Engineer: What are we working with, and how does the starting design sit on its target?

Analyst: The target is a glutaredoxin domain-containing protein from an Actinomycetota bacterium; glutaredoxins are small proteins that typically carry out thiol-disulfide chemistry. The binder is a nanobody, a single antibody domain that usually binds through three loops, CDR1 to CDR3. The structures and the binding verdicts all come from computer modelling, not from the laboratory. For the starting design, the model offers no pose worth trusting, so its contacts can't be described yet.

Engineer: Then here are the two sequences, each numbered straight through from its first residue.

Target: MSDVTVYSTRLCPYCFQARRLLRRHGVEWEEHRLSRRSRERLAELSQGGRTFPQVLIDGRSVGGFAELRGLDRDGTLRQMLGRA

Starting binder: QVQLVESGGGSVQAGGSLRLSCVASGDTDSINEVGWFRQAPGKEREGVAALDVSDGNTYYADSVKGRFTVSLDNAKNTVYLQMNSLKPEDTALYYCAAATGDDEEIPDNDEGIYWGQGTQVTVSA

Co-folded model of the target and the binder:
């Protein structure tokens, strides 16, 4: 099973959309909430991400919601989730 | 504890404008983030806009960028959502939300998040 991690923050507009997208694929994920002020910690944990949310699959950052949505639309996300 | 009361909803023609207001009361000094969410019938709730109280930075869903503006009047403990160029797709129940607590120790659950009861926005073609 793929190891999916989401770094999110509170009242995050894109975080709701990211969760909804992951749910449509039937995946479970581990979610960690950070302060919006923890930008350096976010960058360390997400391999350079500076906005919320940040999504990692099997330890590799796929970026934020725009990146996740792009991977979903072109079919790449389904392939990545199947590699677990 | 924080209480949130929304107002300013209503019916408007496409292309029109509305301003939503959300008055916060109670332990308002502990609020560190505010935001607006919406839910259309038969759909999941989605985030619209958020504002970080400490630095004033704002964040928007792509569907509303350039049309909606979130702002805060600290003196009145009131959060605003200015909605311009409204579209029928914006029709939804709009909720104000506030988050409290320490920025460095954010819970993994919804503790410290408070919601209003919502105000209806209806945009006709």
């Amino acid at each position: 099973m793929s190891d999916v991690t989401v770094y999110s923050t509170r009242l995050c507009p894109y975080c709701f959309q990211a969760r909804r997208l992951l749910r449509r694929h039937g995946v479970e994920w581990e979610e960690h909430r950070l302060s919006r002020r923890s930008r350096e910690r976010l960058a360390e944990l997400s391999q350079g991400g500076r906005t919320f949310p940040q999504v990692l699959i099997d330890g590799r950052s796929v970026g934020g919601f725009a990146e996740l949505r792009g991977l979903d639309r072109d079919g790449t996300l389904r392939q990545m989730l199947g590699r677990a | 504890q924080v209480q949130l009361v929304e107002s300013g909803g209503g019916s408007v023609q496409a292309g029109g404008s509305l301003r939503l207001s959300c008055v916060a009361s109670g332990d308002t000094d502990s609020i560190n983030e505010v935001g607006w969410f919406r839910q259309a019938p038969g759909k999941e709730r989605e985030g619209v806009a958020a504002l970080d109280v400490s630095d004033g930075n704002t964040y928007y869903a792509d569907s509303v960028k350039g049309r909606f503006t979130v702002s805060l009047d600290n003196a009145k403990n009131t959060v605003y959502l200015q909605m311009n160029s409204l579209k029928p797709e914006d029709t939804a129940l709009y909720y104000c939300a506030a988050a409290t607590g320490d920025d460095e120790e954010i819970p993994d659950n919804d503790e410290g998040i408070y919601w209003g009861q919502g105000t209806q926005v209806t945009v006709s073609a």

Engineer: The first round combines D52R/Y59R in CDR2 with I106Y in CDR3. What's the binding verdict?

Analyst: Unfavorable: predicted binding is weaker, so the starting design stays. Neither version has a trustworthy pose, so no contact explains the result. One inference comes from charge: the target is rich in arginine, and two new arginines on the binder may be repelled. The tyrosine's share is unknown.

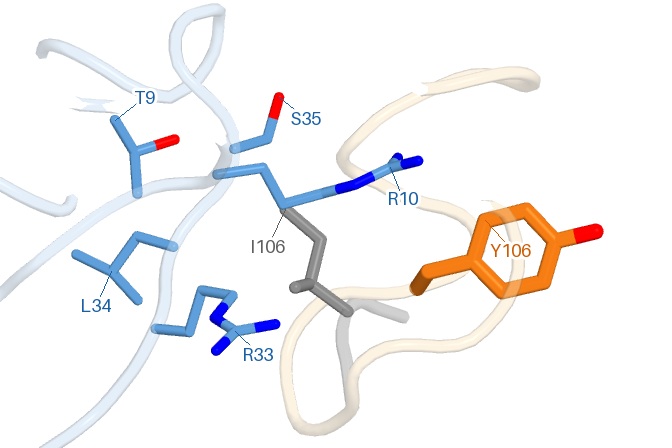
Close-up of I106Y, with the old side chain in gray, the new one in orange and the target's Thr9, Arg10, Arg33, Leu34 and Ser35 in blue. The close-ups each come from a single predicted structure, whose polar contacts are dashed; a bond that most other predictions lack is treated as absent in the text.

Engineer: The next round puts N32K/V34F into CDR1 of the starting design. Does the pair hurt binding?

Analyst: No, it helps: binding is predicted to be stronger, and this becomes the best design so far. A usable pose now appears. In it, the binder's Lys32 lightly meets the target's Arg37, and Phe34 lightly meets the target's Leu11. Phenylalanine's larger greasy surface may suit that leucine, but the contacts are slim and the two mutations aren't separated.

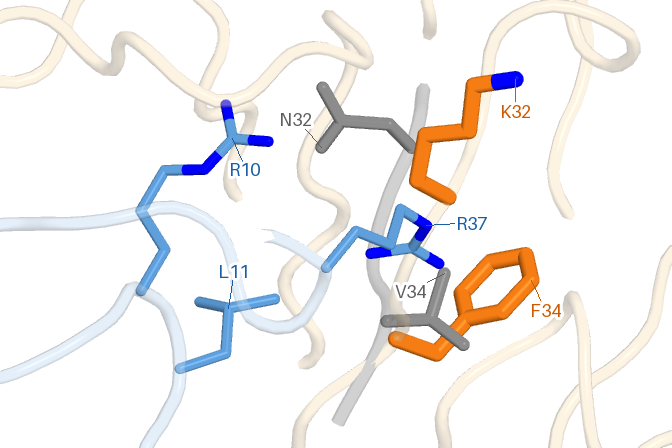
Close-up of N32K and V34F, with the target's Arg10, Leu11 and Arg37.

Engineer: With a pose to work from, D52Q in CDR2 joins I106N in CDR3. Is binding gained or reduced?

Analyst: Reduced, by prediction, and the best design so far is unchanged. There, the binder's Asp52 forms a salt bridge with the target's Arg37, while Ile106 packs against the target's Arg10, Arg33, Leu34 and Ser35. In the variant, neither new residue is placed reliably. A likely reason is that neutral glutamine can't replace a salt bridge, and polar asparagine is a poor stand-in for greasy isoleucine.

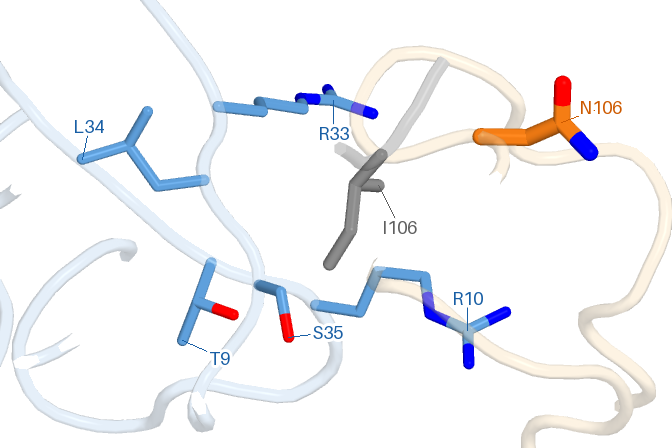
Close-up of I106N, with the target's Thr9, Arg10, Arg33, Leu34 and Ser35.

Engineer: The next round tries acids in CDR3, with E104D/I106D. Does that improve binding, or is it a liability?

Analyst: It's a liability: predicted binding weakens, and the mutations are dropped. Binder residue 104 trades slight contacts with the target's Ser35 and Ser38 for one with Leu34. Residue 106 loses its packing and finds no lasting partner. A backbone hydrogen bond from the binder's Asp103 to the target's Ser35 also goes. Despite the arginines nearby, a charged aspartate probably can't make up for the lost hydrophobic contact.

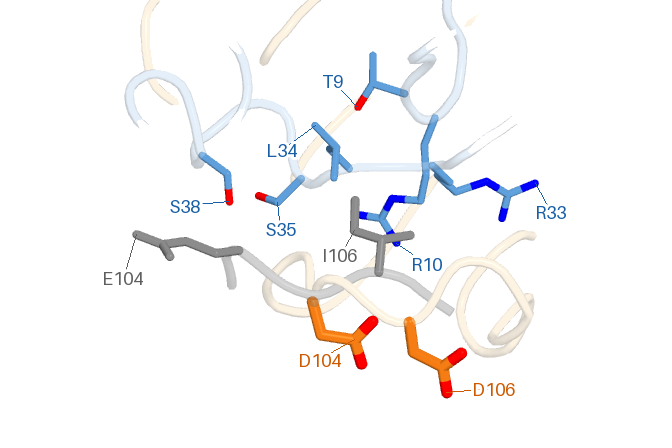
Close-up of E104D and I106D, with the target's Thr9, Arg10, Arg33, Leu34, Ser35 and Ser38.

Engineer: Y59E in CDR2 comes with D108E in CDR3. What's the verdict there?

Analyst: Indifferent: no real change is predicted, so the best design so far stands. The binder's Tyr59 packs on the target's Pro13 and Arg36; Glu59 keeps the proline and forms a salt bridge with Arg36. Meanwhile, residue 108 loses a light contact with the target's Arg33, and the binder's Ala50 no longer packs on Leu11. The new charge pairing may simply offset what is lost.

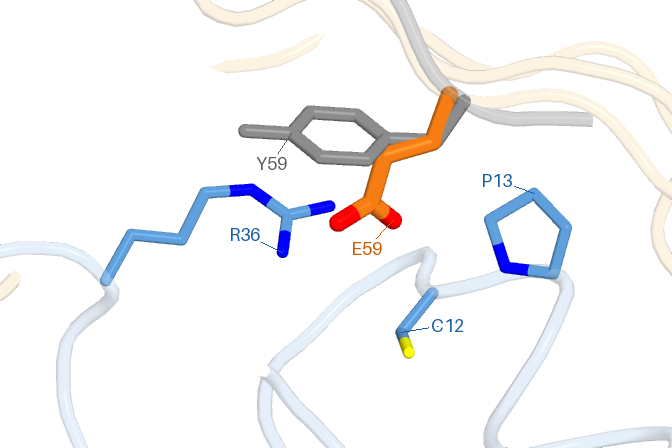
Close-up of Y59E, with the target's Cys12, Pro13 and Arg36.

Engineer: Now A99D/I106D, both in CDR3. Does this pair hurt binding?

Analyst: Yes, predicted binding is weaker, and neither mutation is kept. In the best design so far, the binder's Ala99 packs on the target's Arg10 and Leu11, and Ile106 holds its usual patch. The variant's contacts at both positions are too uncertain to read. Losing the greasy side chain at 106 is a plausible cause, but A99D can't be judged from this pairing.

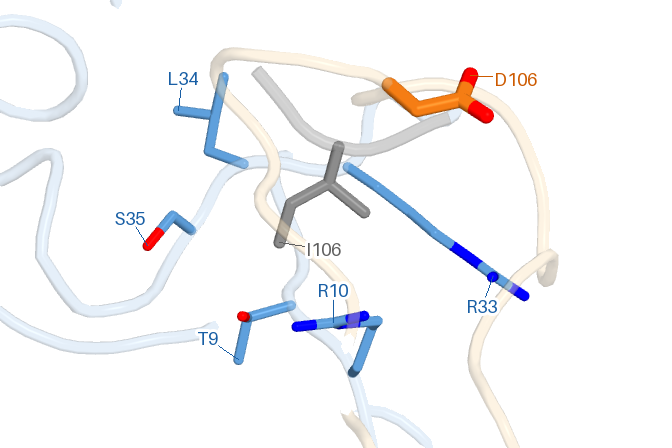
Close-up of I106D, the variant laid onto the earlier design's pose, with the target's Thr9, Arg10, Arg33, Leu34 and Ser35.

Engineer: A99D returns, this time with S54T in CDR2 and E111A in CDR3. Is binding gained or reduced?

Analyst: Reduced, according to the prediction, so the three are set aside. Yet Asp99 keeps its packing and adds a salt bridge with the target's Arg10, Ala111 offers that arginine a backbone hydrogen bond, and the binder's Glu33 now packs on Leu11. On the other side, residue 54 loses its hydrogen bond to the target's Arg37, Phe37 its packing on Phe16, and Thr100 and Asn109 their backbone hydrogen bonds to Arg10 and Arg33. This mixed ledger doesn't say which change matters most.

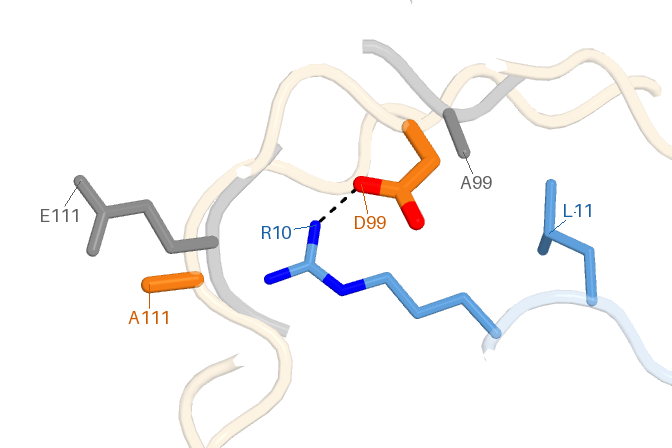
Close-up of A99D and E111A, with the target's Arg10 and Leu11.

Engineer: The next round has S54R in CDR2 and A97N/N109Y in CDR3. An improvement or a liability?

Analyst: A liability, and a large one: predicted binding falls far below the best design so far, which stays. That design has Ser54 hydrogen bonded to the target's Arg37, Ala97 lightly against Leu11, and Asn109 giving Arg33 a backbone hydrogen bond. None of the replacements is confidently placed. Setting an arginine where the target already has Arg37 probably invites repulsion, though the other two mutations may contribute.

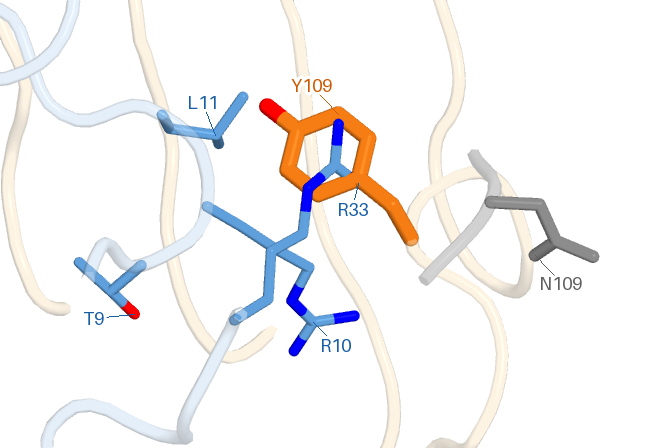
Close-up of N109Y, the variant laid onto the earlier design's pose, with the target's Thr9, Arg10, Leu11 and Arg33.

Engineer: S54T/A99D come back with a new partner, G101S in CDR3. What's the binding verdict?

Analyst: Favorable: stronger binding is predicted, and all three mutations carry forward in the new best design so far. The binder's Asp99 forms a salt bridge with the target's Arg10 and still packs on Leu11, Ser101 hydrogen bonds to Arg10, and Thr54 packs on Arg37. Glu104 gains a backbone-to-backbone hydrogen bond with Ser35 and packing on Arg41, though Thr100 and Asp103 lose backbone hydrogen bonds. An acid facing Arg10 makes sense, but S54T/A99D also appear in a weaker combination, so the company they keep matters.

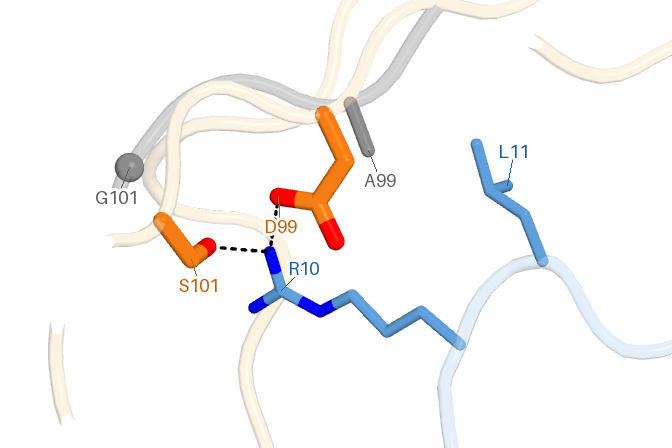
Close-up of A99D and G101S, with the target's Arg10 and Leu11.

Engineer: On that design, N57S in CDR2 is paired with N109Y in CDR3. Does it hurt?

Analyst: Yes, badly: the predicted loss is large, and the best design so far holds. Residue 57 gives up a faint contact with the target's Arg39. Residue 109 swaps a backbone hydrogen bond to Arg10 for a slight touch on Arg33. Elsewhere, the binder's Glu33 loses its packing on Arg36 and its salt bridge with Arg37, and Asp62 its hydrogen bond to Gln17. Tyrosine's bulk may disturb the fit, but N57S comes along with it.

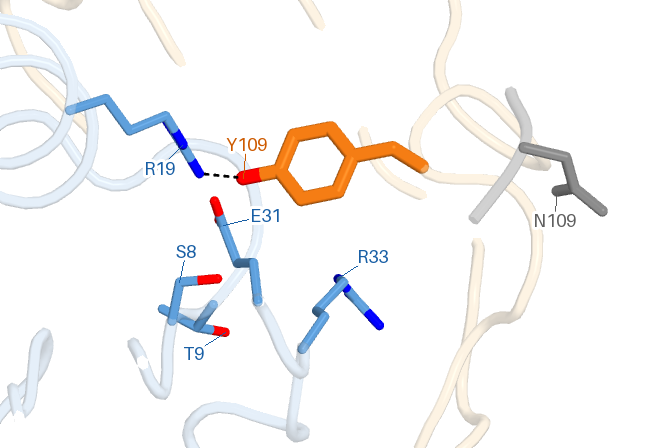
Close-up of N109Y, the old binder laid onto the new pose, with the target's Ser8, Thr9, Arg19, Glu31 and Arg33.

Engineer: A97Y/D108N sit together in CDR3. Gained or reduced?

Analyst: Reduced, and far weaker by prediction; neither is kept. In the best design so far, the binder's Ala97 sits lightly by the target's Leu11, and Asp108 has a salt bridge with Arg33. The model can't place either replacement with confidence. Tyrosine is much larger than alanine and may not fit, while asparagine lacks the charge for a salt bridge. The round can't divide the blame.

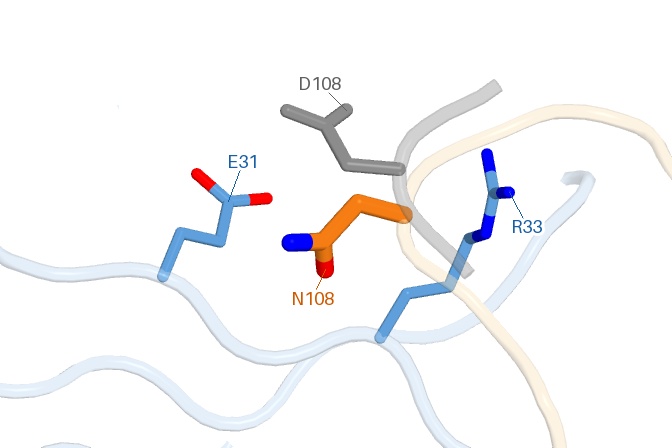
Close-up of D108N, with the target's Glu31 and Arg33.

Engineer: Next, P107S/E111A, again in CDR3. Do they improve binding, or are they a liability?

Analyst: They improve it: predicted binding is stronger, and both join the best design so far. Residue 111 keeps its backbone hydrogen bond to the target's Arg10, which doesn't depend on the glutamate side chain. The binder's Asn109 now hydrogen bonds to and packs on Arg33. But Pro107's backbone hydrogen bond and Asp108's salt bridge, both to Arg33, disappear, as do Ser101's hydrogen bond to Arg10 and Ile106's packing on Ser35. The contacts alone don't explain the gain.

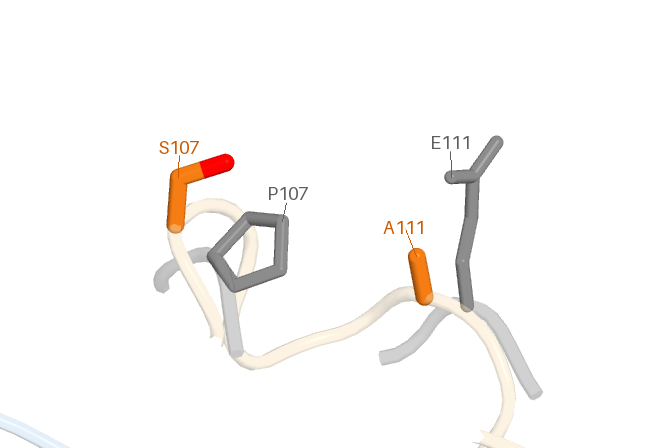
Close-up of P107S and E111A, with no target residue near enough to be drawn.

Engineer: F34L in CDR1 and G112I in CDR3 follow. What's the verdict?

Analyst: Unfavorable, with much weaker binding predicted, so the best design so far is untouched. Leu34 still lightly meets the target's Leu11, but residue 112 loses its slight contact with Arg10. Asp99 gains packing on Arg10, while Glu33 loses its salt bridge with Arg37, Asp52 its packing on Arg36, and Tyr59 its packing on Pro13. Replacing tiny glycine with bulky isoleucine may unsettle the loop; the loss of an aromatic ring at 34 may also count.

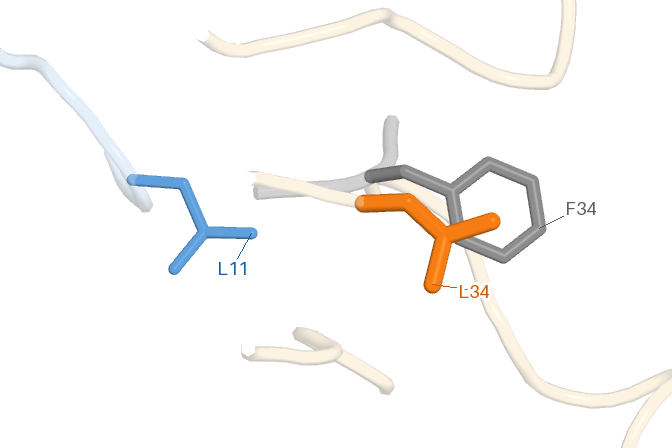
Close-up of F34L, with the target's Leu11.

Engineer: D52T in CDR2 joins D103S/I106Q in CDR3. Does this trio hurt binding?

Analyst: Yes, the predicted drop is large, and the trio is rejected. The binder's Asp52 packs on the target's Arg36 and has a salt bridge with Arg37; Asp103 lightly meets Ser35 and Ser38; Ile106 packs on Arg10, Arg33 and Leu34 and shares a backbone-to-backbone hydrogen bond with Arg33. None of the new residues has a dependable placement. Two negative charges and one greasy side chain go at once, which plausibly explains the scale of the loss.

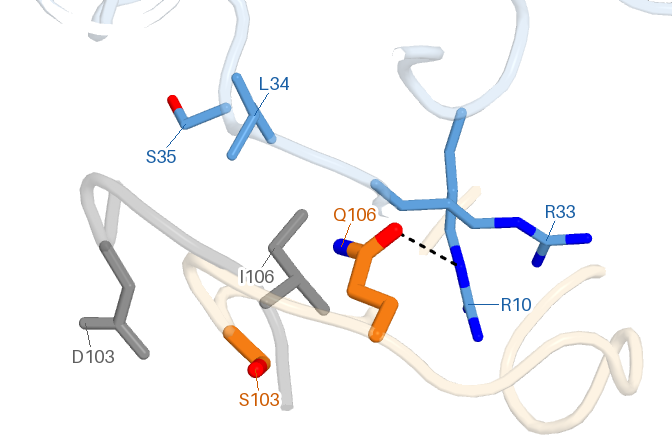
Close-up of D103S and I106Q, with the target's Arg10, Arg33, Leu34 and Ser35.

Engineer: F34Y in CDR1 comes with D102S/D110E in CDR3. Is binding gained or reduced?

Analyst: Reduced in the prediction, so the best design so far remains. Residues 34 and 110 keep their light contacts with the target's Leu11 and Arg10. The clear difference is at 102, where aspartate's salt bridge with the target's Arg37 vanishes. Serine has no charge to replace it, which is the likeliest reason, though the other two aren't cleared.

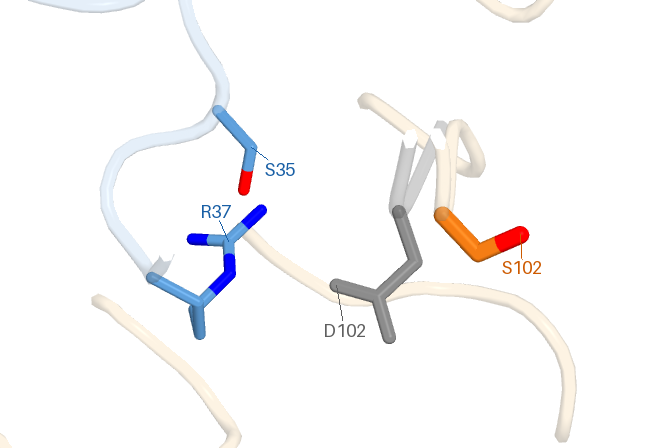
Close-up of D102S, with the target's Ser35 and Arg37.

Engineer: What about G35K in CDR1 with I106V/I113P in CDR3: improvement or liability?

Analyst: A liability: binding is predicted to be far weaker, and all three are discarded. The binder's Gly35 sits lightly by the target's Leu11, Ile113 packs on Arg10, and Ile106 holds its patch. None of the replacements is reliably posed. A long, charged lysine is probably a poor swap for glycine beside a leucine. Valine is the mildest change, but its effect isn't isolated.

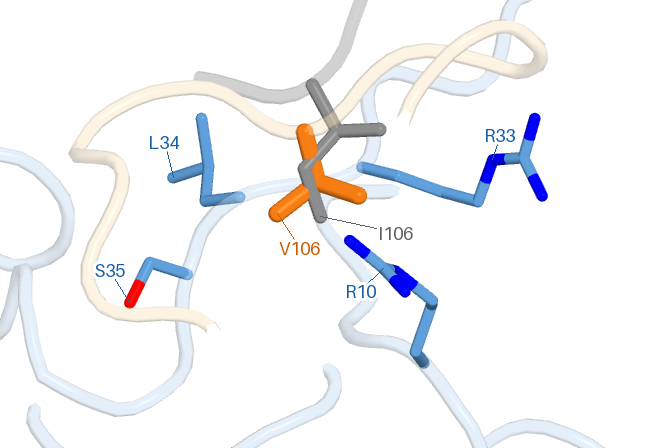
Close-up of I106V, with the target's Arg10, Arg33, Leu34 and Ser35.

Engineer: F34V in CDR1 is paired with D99E in CDR3. What's the verdict on that?

Analyst: Unfavorable: predicted binding is weaker, and the best design so far keeps its place. Yet Val34 still lightly meets the target's Leu11, Glu99 preserves both the salt bridge with Arg10 and the packing on Leu11, and the binder's Glu105 even gains packing on Arg41. The listed contacts don't account for the loss.

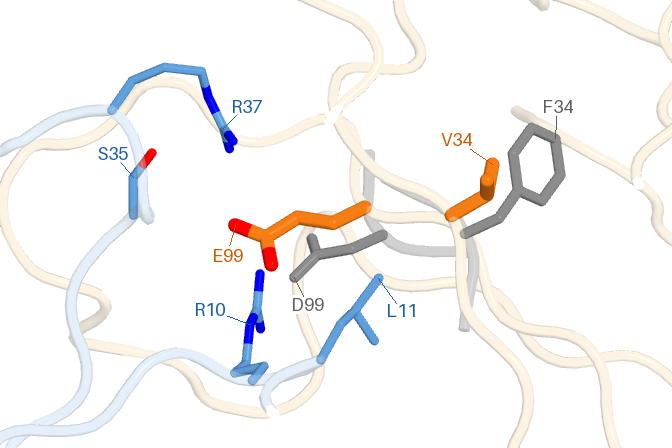
Close-up of F34V and D99E, with the target's Arg10, Leu11, Ser35 and Arg37.

Engineer: And A98W/A111Q, both in CDR3? Does that hurt?

Analyst: Yes, heavily: predicted binding is far weaker, and neither mutation is adopted. In the best design so far, the binder's Ala98 lightly meets the target's Leu11, and Ala111 gives Arg10 a backbone hydrogen bond. Neither replacement is placed with confidence. Both side chains are larger than alanine, tryptophan especially, so crowding is a reasonable suspicion.

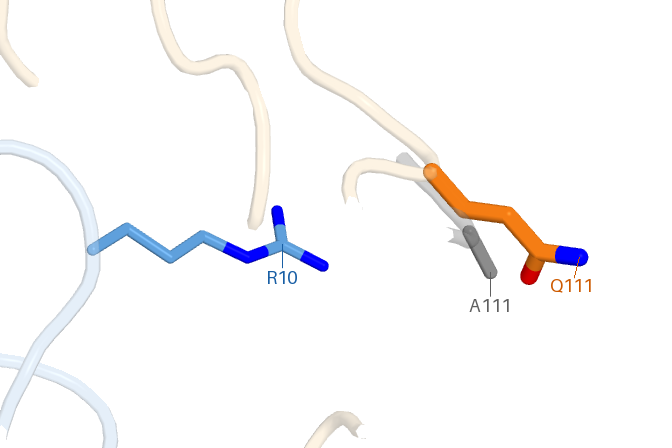
Close-up of A111Q, with the target's Arg10.

Engineer: So which design comes out on top overall?

Analyst: The one that gains P107S/E111A. Relative to the start, it carries N32K/V34F/S54T/A99D/G101S/P107S/E111A, and its predicted binding is far stronger.

Overall best binder: QVQLVESGGGSVQAGGSLRLSCVASGDTDSIKEFGWFRQAPGKEREGVAALDVTDGNTYYADSVKGRFTVSLDNAKNTVYLQMNSLKPEDTALYYCAADTSDDEEISDNDAGIYWGQGTQVTVSA

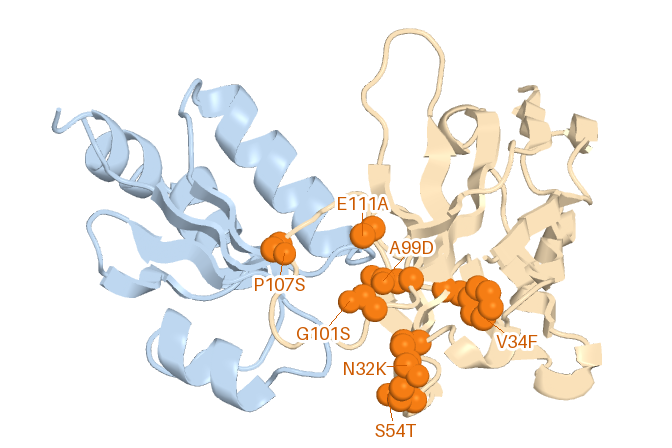
The whole complex, with the target in pale blue, the binder in pale orange and the side chains that differ from the start as orange spheres.

Engineer: What does this target want from a binder?

Analyst: The predictions favor acids facing its arginines. On the binder, Glu33 and Asp52 pair with the target's Arg36 and Arg37, Asp102 with Arg37, and Asp99 with Arg10. Every replacement tried at 52 or 102 sits in a weaker combination. Asp55 and Glu44 also pair with Arg39 and Arg23, and Asp62 with Arg69, but those three are untested.

The second need is a greasy side chain at 106, against Arg10, Arg33 and Leu34. Isoleucine is the one to keep: every substitution there belongs to a losing round, though always with other mutations. Phe34 is favored too, but less clearly explained, since its contact with Leu11 is light. At 59, tyrosine and glutamate look interchangeable, at least alongside D108E.

Third, keep small residues where CDR3 runs close to the target: alanine at 97, 98 and 111, and glycine at 112. Asn109 is also worth keeping, since both rounds with tyrosine there fare far worse. Finally, avoid adding positive charge near the arginines without good reason. Lys32 is tolerated within a winning pair, but the rounds that add arginine at 52 and 59, or at 54, all lose. Because most mutations travel together, these are leanings to test one at a time, not settled rules.